Nanobody designs against a PPC domain-containing protein

The target is a PPC domain-containing protein from Bdellovibrionota.

Target sequence: MMQVQKGEKGWSVRLDIDEPLFGSLEKIAFENNWKSGFIWGLGALKNCELGFYHLHQKTYDRKMFKDEAELLALTGNLAMLEGKPFFHLHAVLGGSDFKCFGGHLFMADVAVTCELFFSEQNIPASRVDNPIIGLKHLDFCGIK

Starting nanobody, numbered sequentially along its chain: EVQLVESGGGLVQAGGSLRLSCVASGITDRILRMAWYRQPPGNERDWVATIEGSTKIYADSVKGRFTVSRDNAKNTLYLQMNSLEPEDTATYYCWDQMNQIWGQGTLVTVSS

The predicted pose of the binder on its target:
């Protein structure tokens, strides 16, 4: 069962084996009223779906990596997307051959443990359409 | 173009059950992160349950009473709601994380 602890400078999170990464983070964000901030951590993941964005086509190449991998670095942010908390995460993973791979993270389950830190940002942040790049960008203007 | 259509809402007495469906069209993906949210009258939209791959996670208020499931062959997300309480009254929406879209919602009213 996951553990969440608020500290003086942010939140410490431990996710346990087989827990879904995004679903767990979204539950924590909803329960603790997280609206914006930064997240990072490490651990081990499995069932990772990674993406690479092709700007010209405005589409992602996506690939599922089922096997367990070391989560060498997870970085990202939280902002509001149409009234819900939205985590934008990227990951660097290491395989059993010690080669690294990574990308935009769409989905993952915890393979062993996942240890994260969240730093709340006291500035409103949201995701809004940017038609030039075909993605929703982080925006700091006019959020209520 | 992806569209989500919820159905199965209605009026039910407390203690009753309903099964909601969310049919997705235009989706070609194999593994999706989809969720149910609800908006009680006069309140904000609250998270209910998420299916991520084959893994399911629930808000504490519905755990043990609600079950989310997905039929990938039919591109359909389900929410089985049991032991309904008046506090479950809301418009229920499905959310597709990959395409960042909402459905139009289906109203559930639980009478005492």
């Amino acid at each position: 069962m996951m553990q969440v602890q608020k500290g003086e400078k942010g939140w410490s999170v431990r996710l346990d084996i087989d827990e879904p990464l995004f679903g767990s983070l979204e539950k924590i964000a909803f329960e603790n009223n997280w609206k914006s901030g930064f997240i990072w951590g490490l651990g081990a993941l499995k069932n990772c779906e990674l993406g690479f964005y092709h700007l010209h086509q405005k589409t992602y190449d996506r690939k599922m990596f089922k096997d367990e991998a070391e989560l060498l670095a997870l970085t990202g942010n939280l902002a509001m997307l149409e009234g819900k908390p939205f985590f934008h995460l990227h990951a660097v993973l290491g395989g059993s051959d010690f080669k690294c791979f990574g990308g935009h993270l769409f989905m993952a389950d915890v393979a062993v443990t996942c240890e994260l830190f969240f730093s709340e940002q006291n500035i409103p942040a949201s995701r809004v359409d940017n038609p030039i790049i075909g993605l929703k960008h982080l925006d700091f203007c006019g959020i209520k | 173009e992806v569209q989500l259509v919820e159905s199965g809402g209605g009026l039910v007495q407390a203690g009753g059950s309903l099964r909601l469906s969310c049919v997705a069209s235009g989706i070609t993906d194999r593994i999706l992160r989809m969720a149910w949210y609800r908006q009680p009258p006069g309140n904000e939209r609250d998270w209910v349950a998420t299916i991520e791959g084959s893994t399911k996670i629930y808000a504490d208020s519905v755990k043990g009473r609600f079950t989310v499931s997905r039929d990938n062959a039919k591109n359909t997300l389900y929410l089985q709601m049991n032991s309904l309480e008046p506090e479950d009254t809301a418009t229920y929406y499905c959310w597709d994380q990959m395409n960042q879209i909402w459905g139009q919602g289906t109203l559930v009213t639980v009478s005492s």

All structures and binding outcomes here are computed predictions, not measurements.

1. The first replacement is Q to F at position 97, in the binder's CDR3; relative to the starting nanobody, predicted binding deteriorates. Q97 only grazes target K84 and F86. An aromatic ring could in principle pack against them, but the variant cannot be placed reliably on the target. The starting nanobody remains the working design.

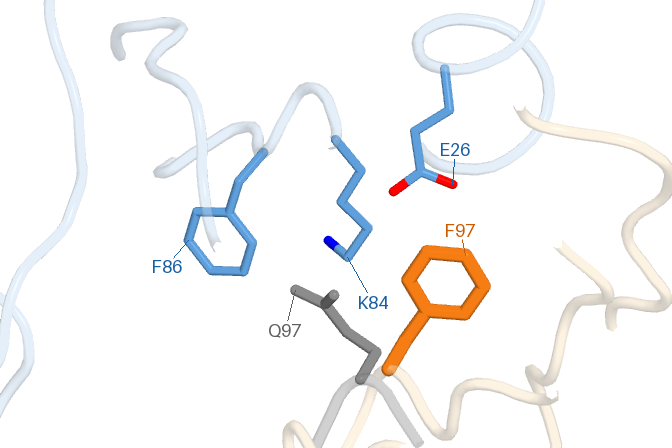
Q to F at position 97, with the old side chain gray, the new one orange, and target E26, K84 and F86 blue. Each close-up shows one of several predicted models, with close polar atoms joined by dashes; the text counts only contacts that most of the models share.

2. Judged against the working design, the variant with D to M at position 29 has a far looser predicted hold on the target. This CDR1 aspartate has no lasting target contact, and the methionine variant has no dependable pose. A negative charge is gone, but the contacts do not explain so large a loss.

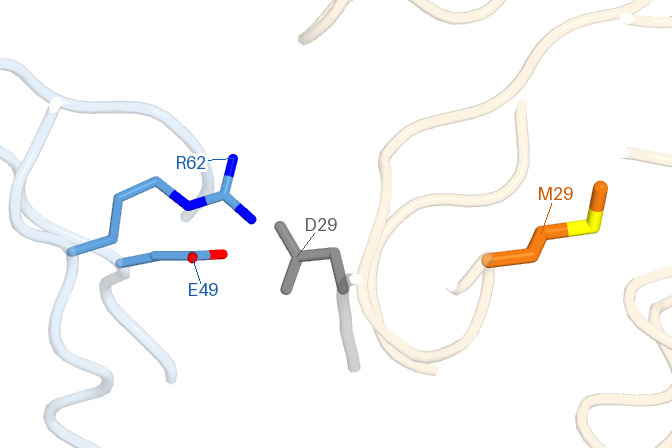
D to M at position 29, overlaid on the earlier pose beside target E49 and R62.

3. After R to W at position 30 and Q to L at position 97, the binder is predicted to bind more loosely. R30, in CDR1, only brushes target R62, as Q97 does target K84 and F86. Both replacements make lightly engaged positions more hydrophobic, but the resulting pose is uncertain and their effects cannot be separated.

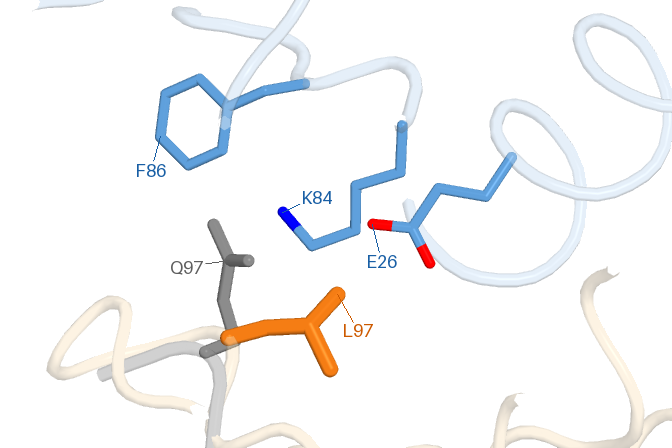
Q to L at position 97, with target E26, K84 and F86.

4. If I to P at position 57 is applied, binding is expected to drop sharply. I57, in CDR2, lies against target P20 and the helix residues G23, S24 and K27. The variant has no trustworthy pose. Proline reaches less far and constrains the backbone, so it may spoil both this packing and the local shape.

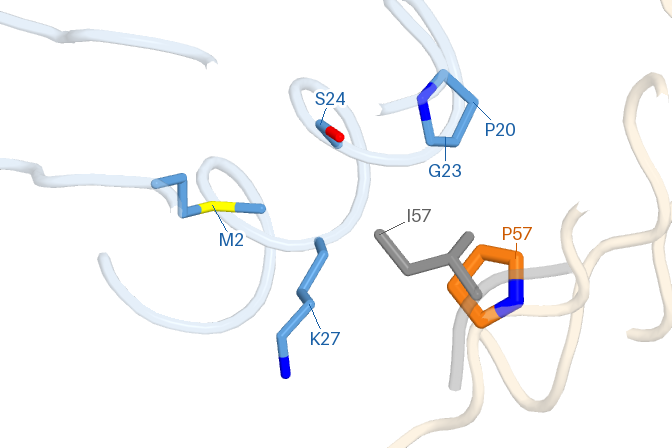
I to P at position 57, with target P20, G23, S24 and K27.

5. The variant with M to Y at position 98 loses predicted affinity. M98, in CDR3, rests against target R62. A rigid ring may fit there less easily than flexible methionine, although the modelled complex is too uncertain to show what tyrosine touches.

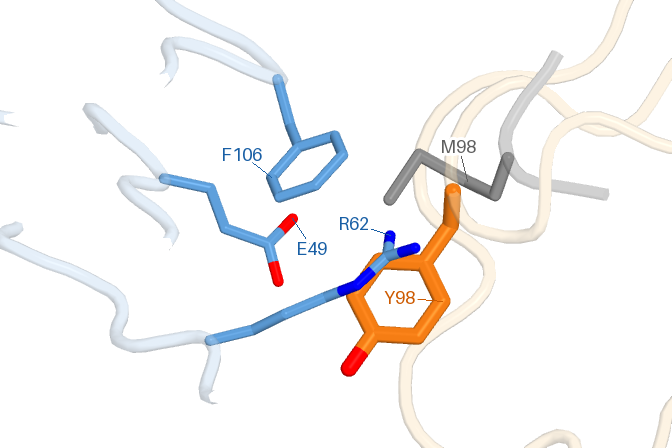
M to Y at position 98, with target E49, R62 and F106.

6. By the model's reckoning, D to E at position 29 with E to L at position 52 gives a much weaker binder than the working design. Position 29 keeps its charge and has no steady contact to lose. E52, in CDR2, sits against target P20 and M107 and hydrogen bonds to the backbone of target G23, a bond leucine's side chain cannot make. That is a plausible cause, but the replacements come together and yield no reliable pose.

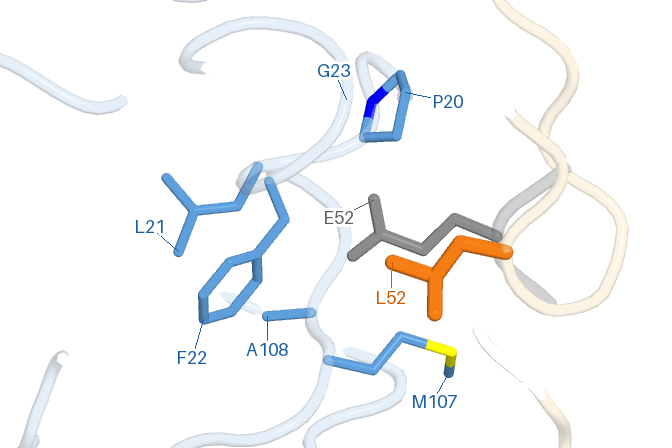
E to L at position 52, overlaid on the earlier pose beside target P20, G23 and M107.

7. Next come T to L at position 50 and E to F at position 52; relative to the working design, predicted binding deteriorates greatly. T50, also in CDR2, just reaches target G23 and E26. The pair adds hydrophobic bulk beside the target helix and removes the glutamate's hydrogen bond. Either could matter, and the variant's placement is unresolved.

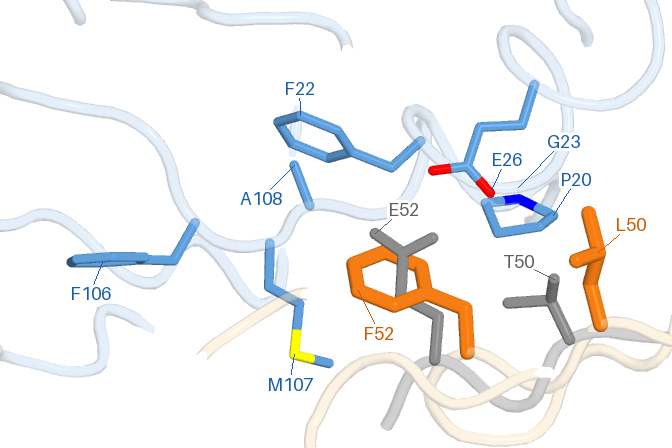
T to L at position 50 and E to F at position 52, with target P20, G23, E26 and M107.

8. Against the working design, the variant with I to E at position 57 has a much looser modelled hold. No credible pose emerges, even though target K27 offers an opposite charge nearby. Together with the proline result, this suggests that the surface from target P20 to K27 needs isoleucine's nonpolar packing.

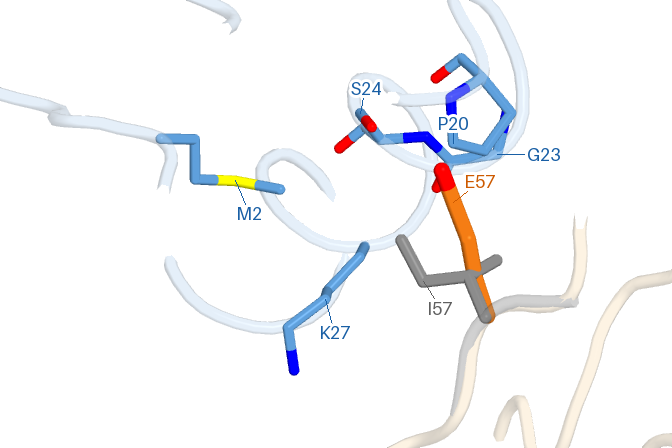
I to E at position 57, overlaid on the earlier pose beside target P20, G23, S24 and K27.

9. After E to I at position 52 alone, the binder is predicted to bind far more loosely. The new contacts are uncertain, but this design isolates the position. E52 bonds to target G23 near the start of a helix, where exposed backbone NH groups welcome a carboxylate. Losing that pairing would fit the leucine, phenylalanine and isoleucine results alike.

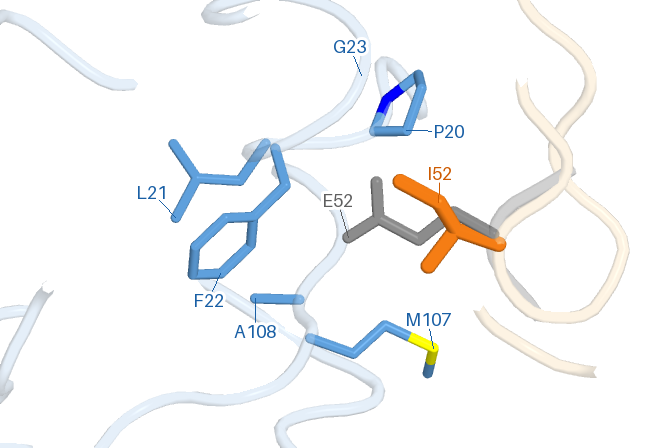
E to I at position 52, overlaid on the earlier pose beside target P20, F22, G23 and M107.

10. With M to S at position 98, computed binding goes down. Serine is probably too short to reproduce methionine's packing against target R62, though there is no firm pose to confirm it. Both a smaller side chain and a bulkier one now trail methionine.

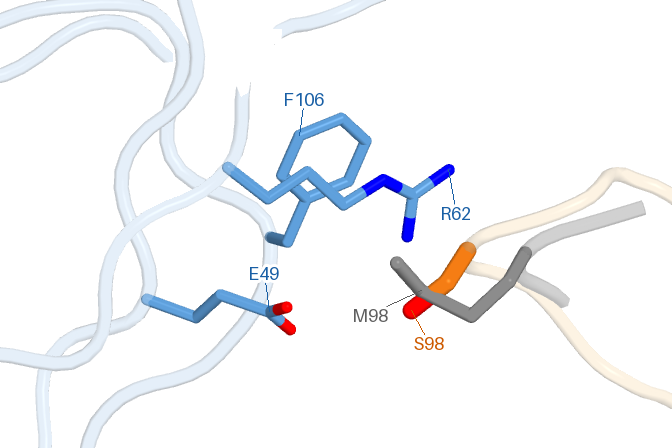
M to S at position 98, with target E49, R62 and F106.

11. The variant with D to T at position 29 is predicted to lose affinity. D29 has no persistent partner and the variant's pose is unsettled, so the contacts give no explanation. Threonine and methionine both remove a negative charge near target R62, which may point to a loose electrostatic attraction.

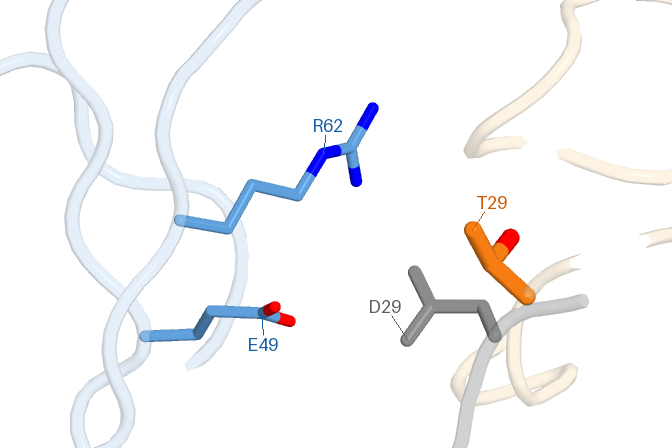
D to T at position 29, with target E49 and R62.

12. The model rates A to E at position 59 as a weaker binder than the working design. A59, in CDR2, makes only glancing contact with target K27. Glutamate might seem a natural partner, but binder D60 already forms a salt bridge with that lysine. Without a reliable pose, the cause of the loss stays open.

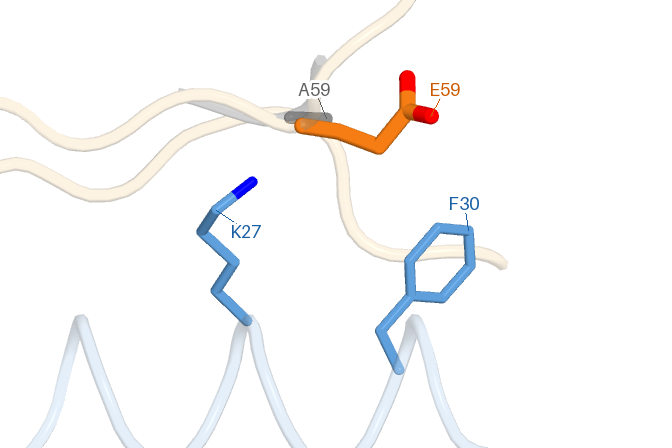
A to E at position 59, with target K27 and F30.

13. Here the replacement is T to S at position 55; relative to the working design, predicted binding improves greatly. T55, in CDR2, leans on target P20. Serine keeps that contact and adds a hydrogen bond to target D109. Shedding the methyl group probably lets the hydroxyl turn toward the carboxylate. S55 is carried into the working design.

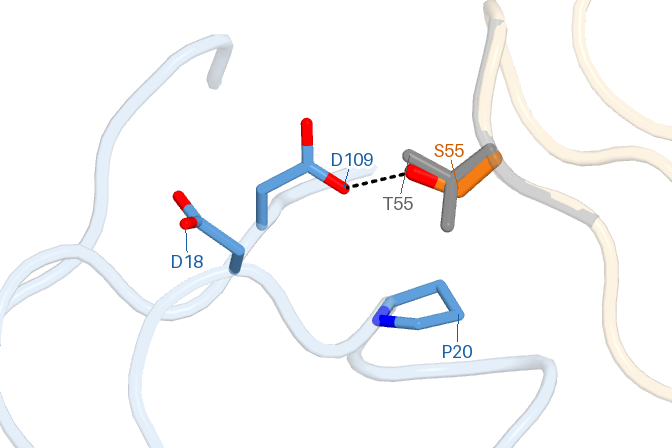
T to S at position 55, with target D18, P20 and D109.

14. Judged against this new working design, S to N at position 55 with M to F at position 98 gives a looser predicted hold. N55 keeps the contacts with target P20 and D109 and adds a hydrogen bond to the backbone of target D18. M98 now rests on target F106, while F98 reaches both F106 and R62. Elsewhere, however, binder D29 loses a salt bridge to target R62, binder L32 leaves target E49, and binder E52 loses its bond to the backbone of target A108. These losses may outweigh the local gains, and neither replacement is kept.

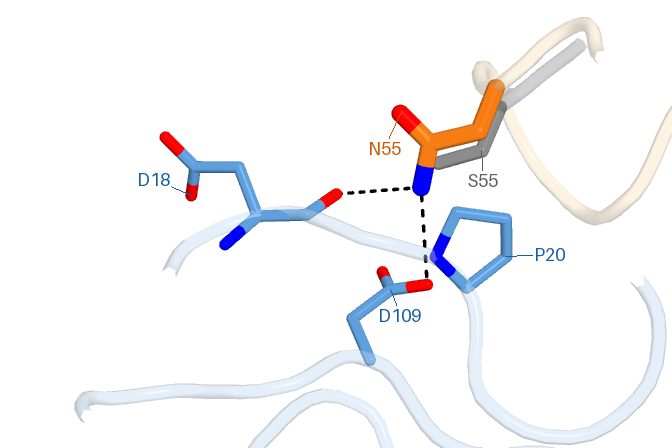
S to N at position 55, with target D18, P20 and D109.

15. After R to G at position 33 and Y to D at position 58, the binder is expected to bind tighter. In CDR1, glycine gives up arginine's packing on target F22, its salt bridge with E26 and its hydrogen bond to the F106 backbone. Position 58, in CDR2, bonds to target K27 through its backbone both before and after. Binder Y37 now hydrogen bonds to target E26, binder W47 packs against that glutamate, and binder T50 meets target G23. Meanwhile, binder Q97 and Q100 lose their packing on target F86 and K136, respectively, and binder W102 loses a hydrogen bond to target E82. Removing arginine may let the framework settle closer to the helix, but neither replacement is tested alone. Both are carried forward.

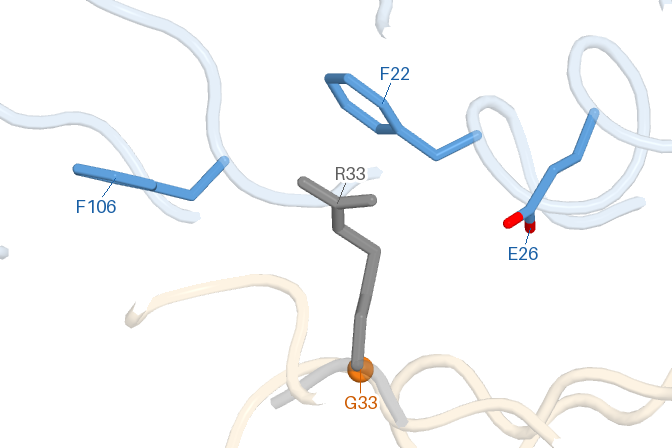
R to G at position 33, with target F22, E26 and F106.

16. If G to M at position 53 and W to Y at position 95 are applied, predicted binding falls steeply. G53, in CDR2, scarcely reaches target M107, while W95, in CDR3, lies against target L81 and K84. Methionine may crowd the loop, or the smaller ring may cover less surface. The variant has no dependable pose to distinguish these possibilities, and neither replacement is kept.

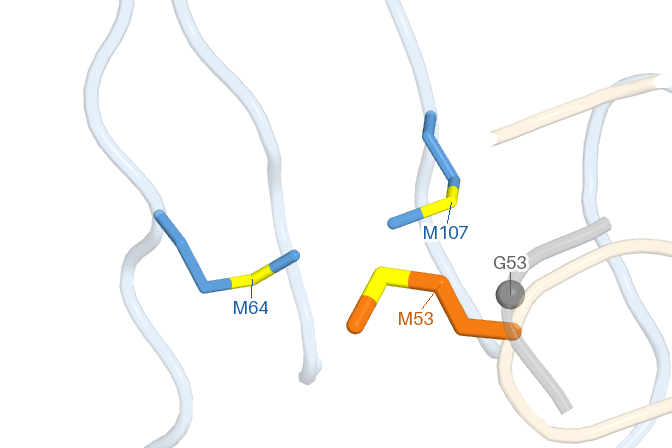
G to M at position 53, overlaid on the earlier pose beside target M64 and M107.

17. The variant with G to V at position 33 gains a great deal of predicted affinity. Glycine has no steady contact, and valine only skims target F106 and M107. Farther away, binder W95 gains packing on target E82, and binder Q97 returns to target F86. Valine's own contacts hardly explain the gain; its compact, branched side chain may steady the backbone and support neighboring CDR3. V33 is kept.

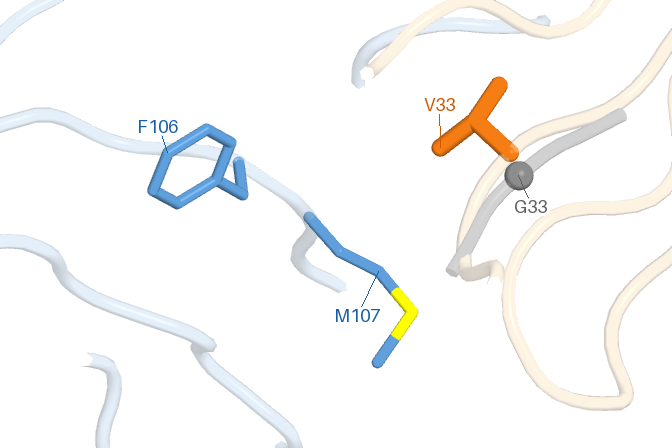
G to V at position 33, with target F106 and M107.

Design 17 is the best overall, with a confidently modelled interface and far stronger predicted binding than the start. Its net replacements are R to V at position 33, T to S at position 55 and Y to D at position 58.

Final sequence: EVQLVESGGGLVQAGGSLRLSCVASGITDRILVMAWYRQPPGNERDWVATIEGSSKIDADSVKGRFTVSRDNAKNTLYLQMNSLEPEDTATYYCWDQMNQIWGQGTLVTVSS

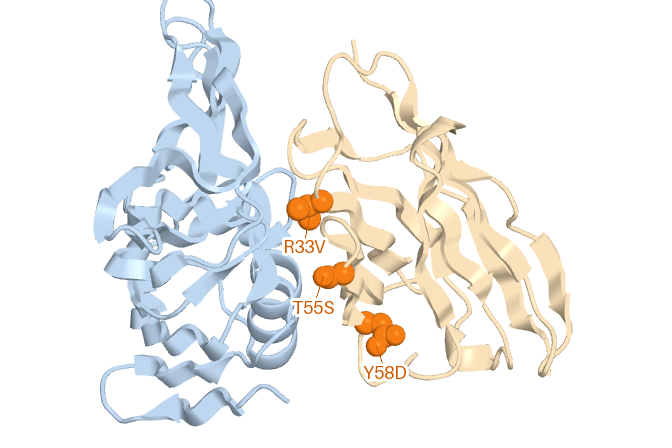
The final complex, with the target pale blue, the binder pale orange and the side chains that differ from the start as orange spheres.

The predictions favor a binder whose CDR2 fits around target P20 and the helix that follows. That means a carboxylate at position 52 for the backbone of target F22, G23 and A108, a small hydroxyl at 55 for target D109, and branched nonpolar packing at 57. At position 33 they favor compact valine, with binder Y37 and W47 engaging target E26 and F30. D58 contacts the target through its backbone, so the value of its side chain is unresolved.

Around this core, the favored design keeps CDR1 charged, pairing binder D29 with target R62 and binder R30 with target E49, while binder L32 packs alongside. Flexible M98 covers target R62 and F106, Q97 meets target F86, and the large rings of W95 and W102 lie against target K84. The framework contacts are modelled but never tested by replacement.

The predictions argue against hydrophobic residues at 52, proline or glutamate at 57, removing the charge at 29, glutamate at 59, phenylalanine at 97, and tyrosine or serine at 98. They also favor judging each replacement across the whole interface, since contacts gained at one position can come with losses elsewhere.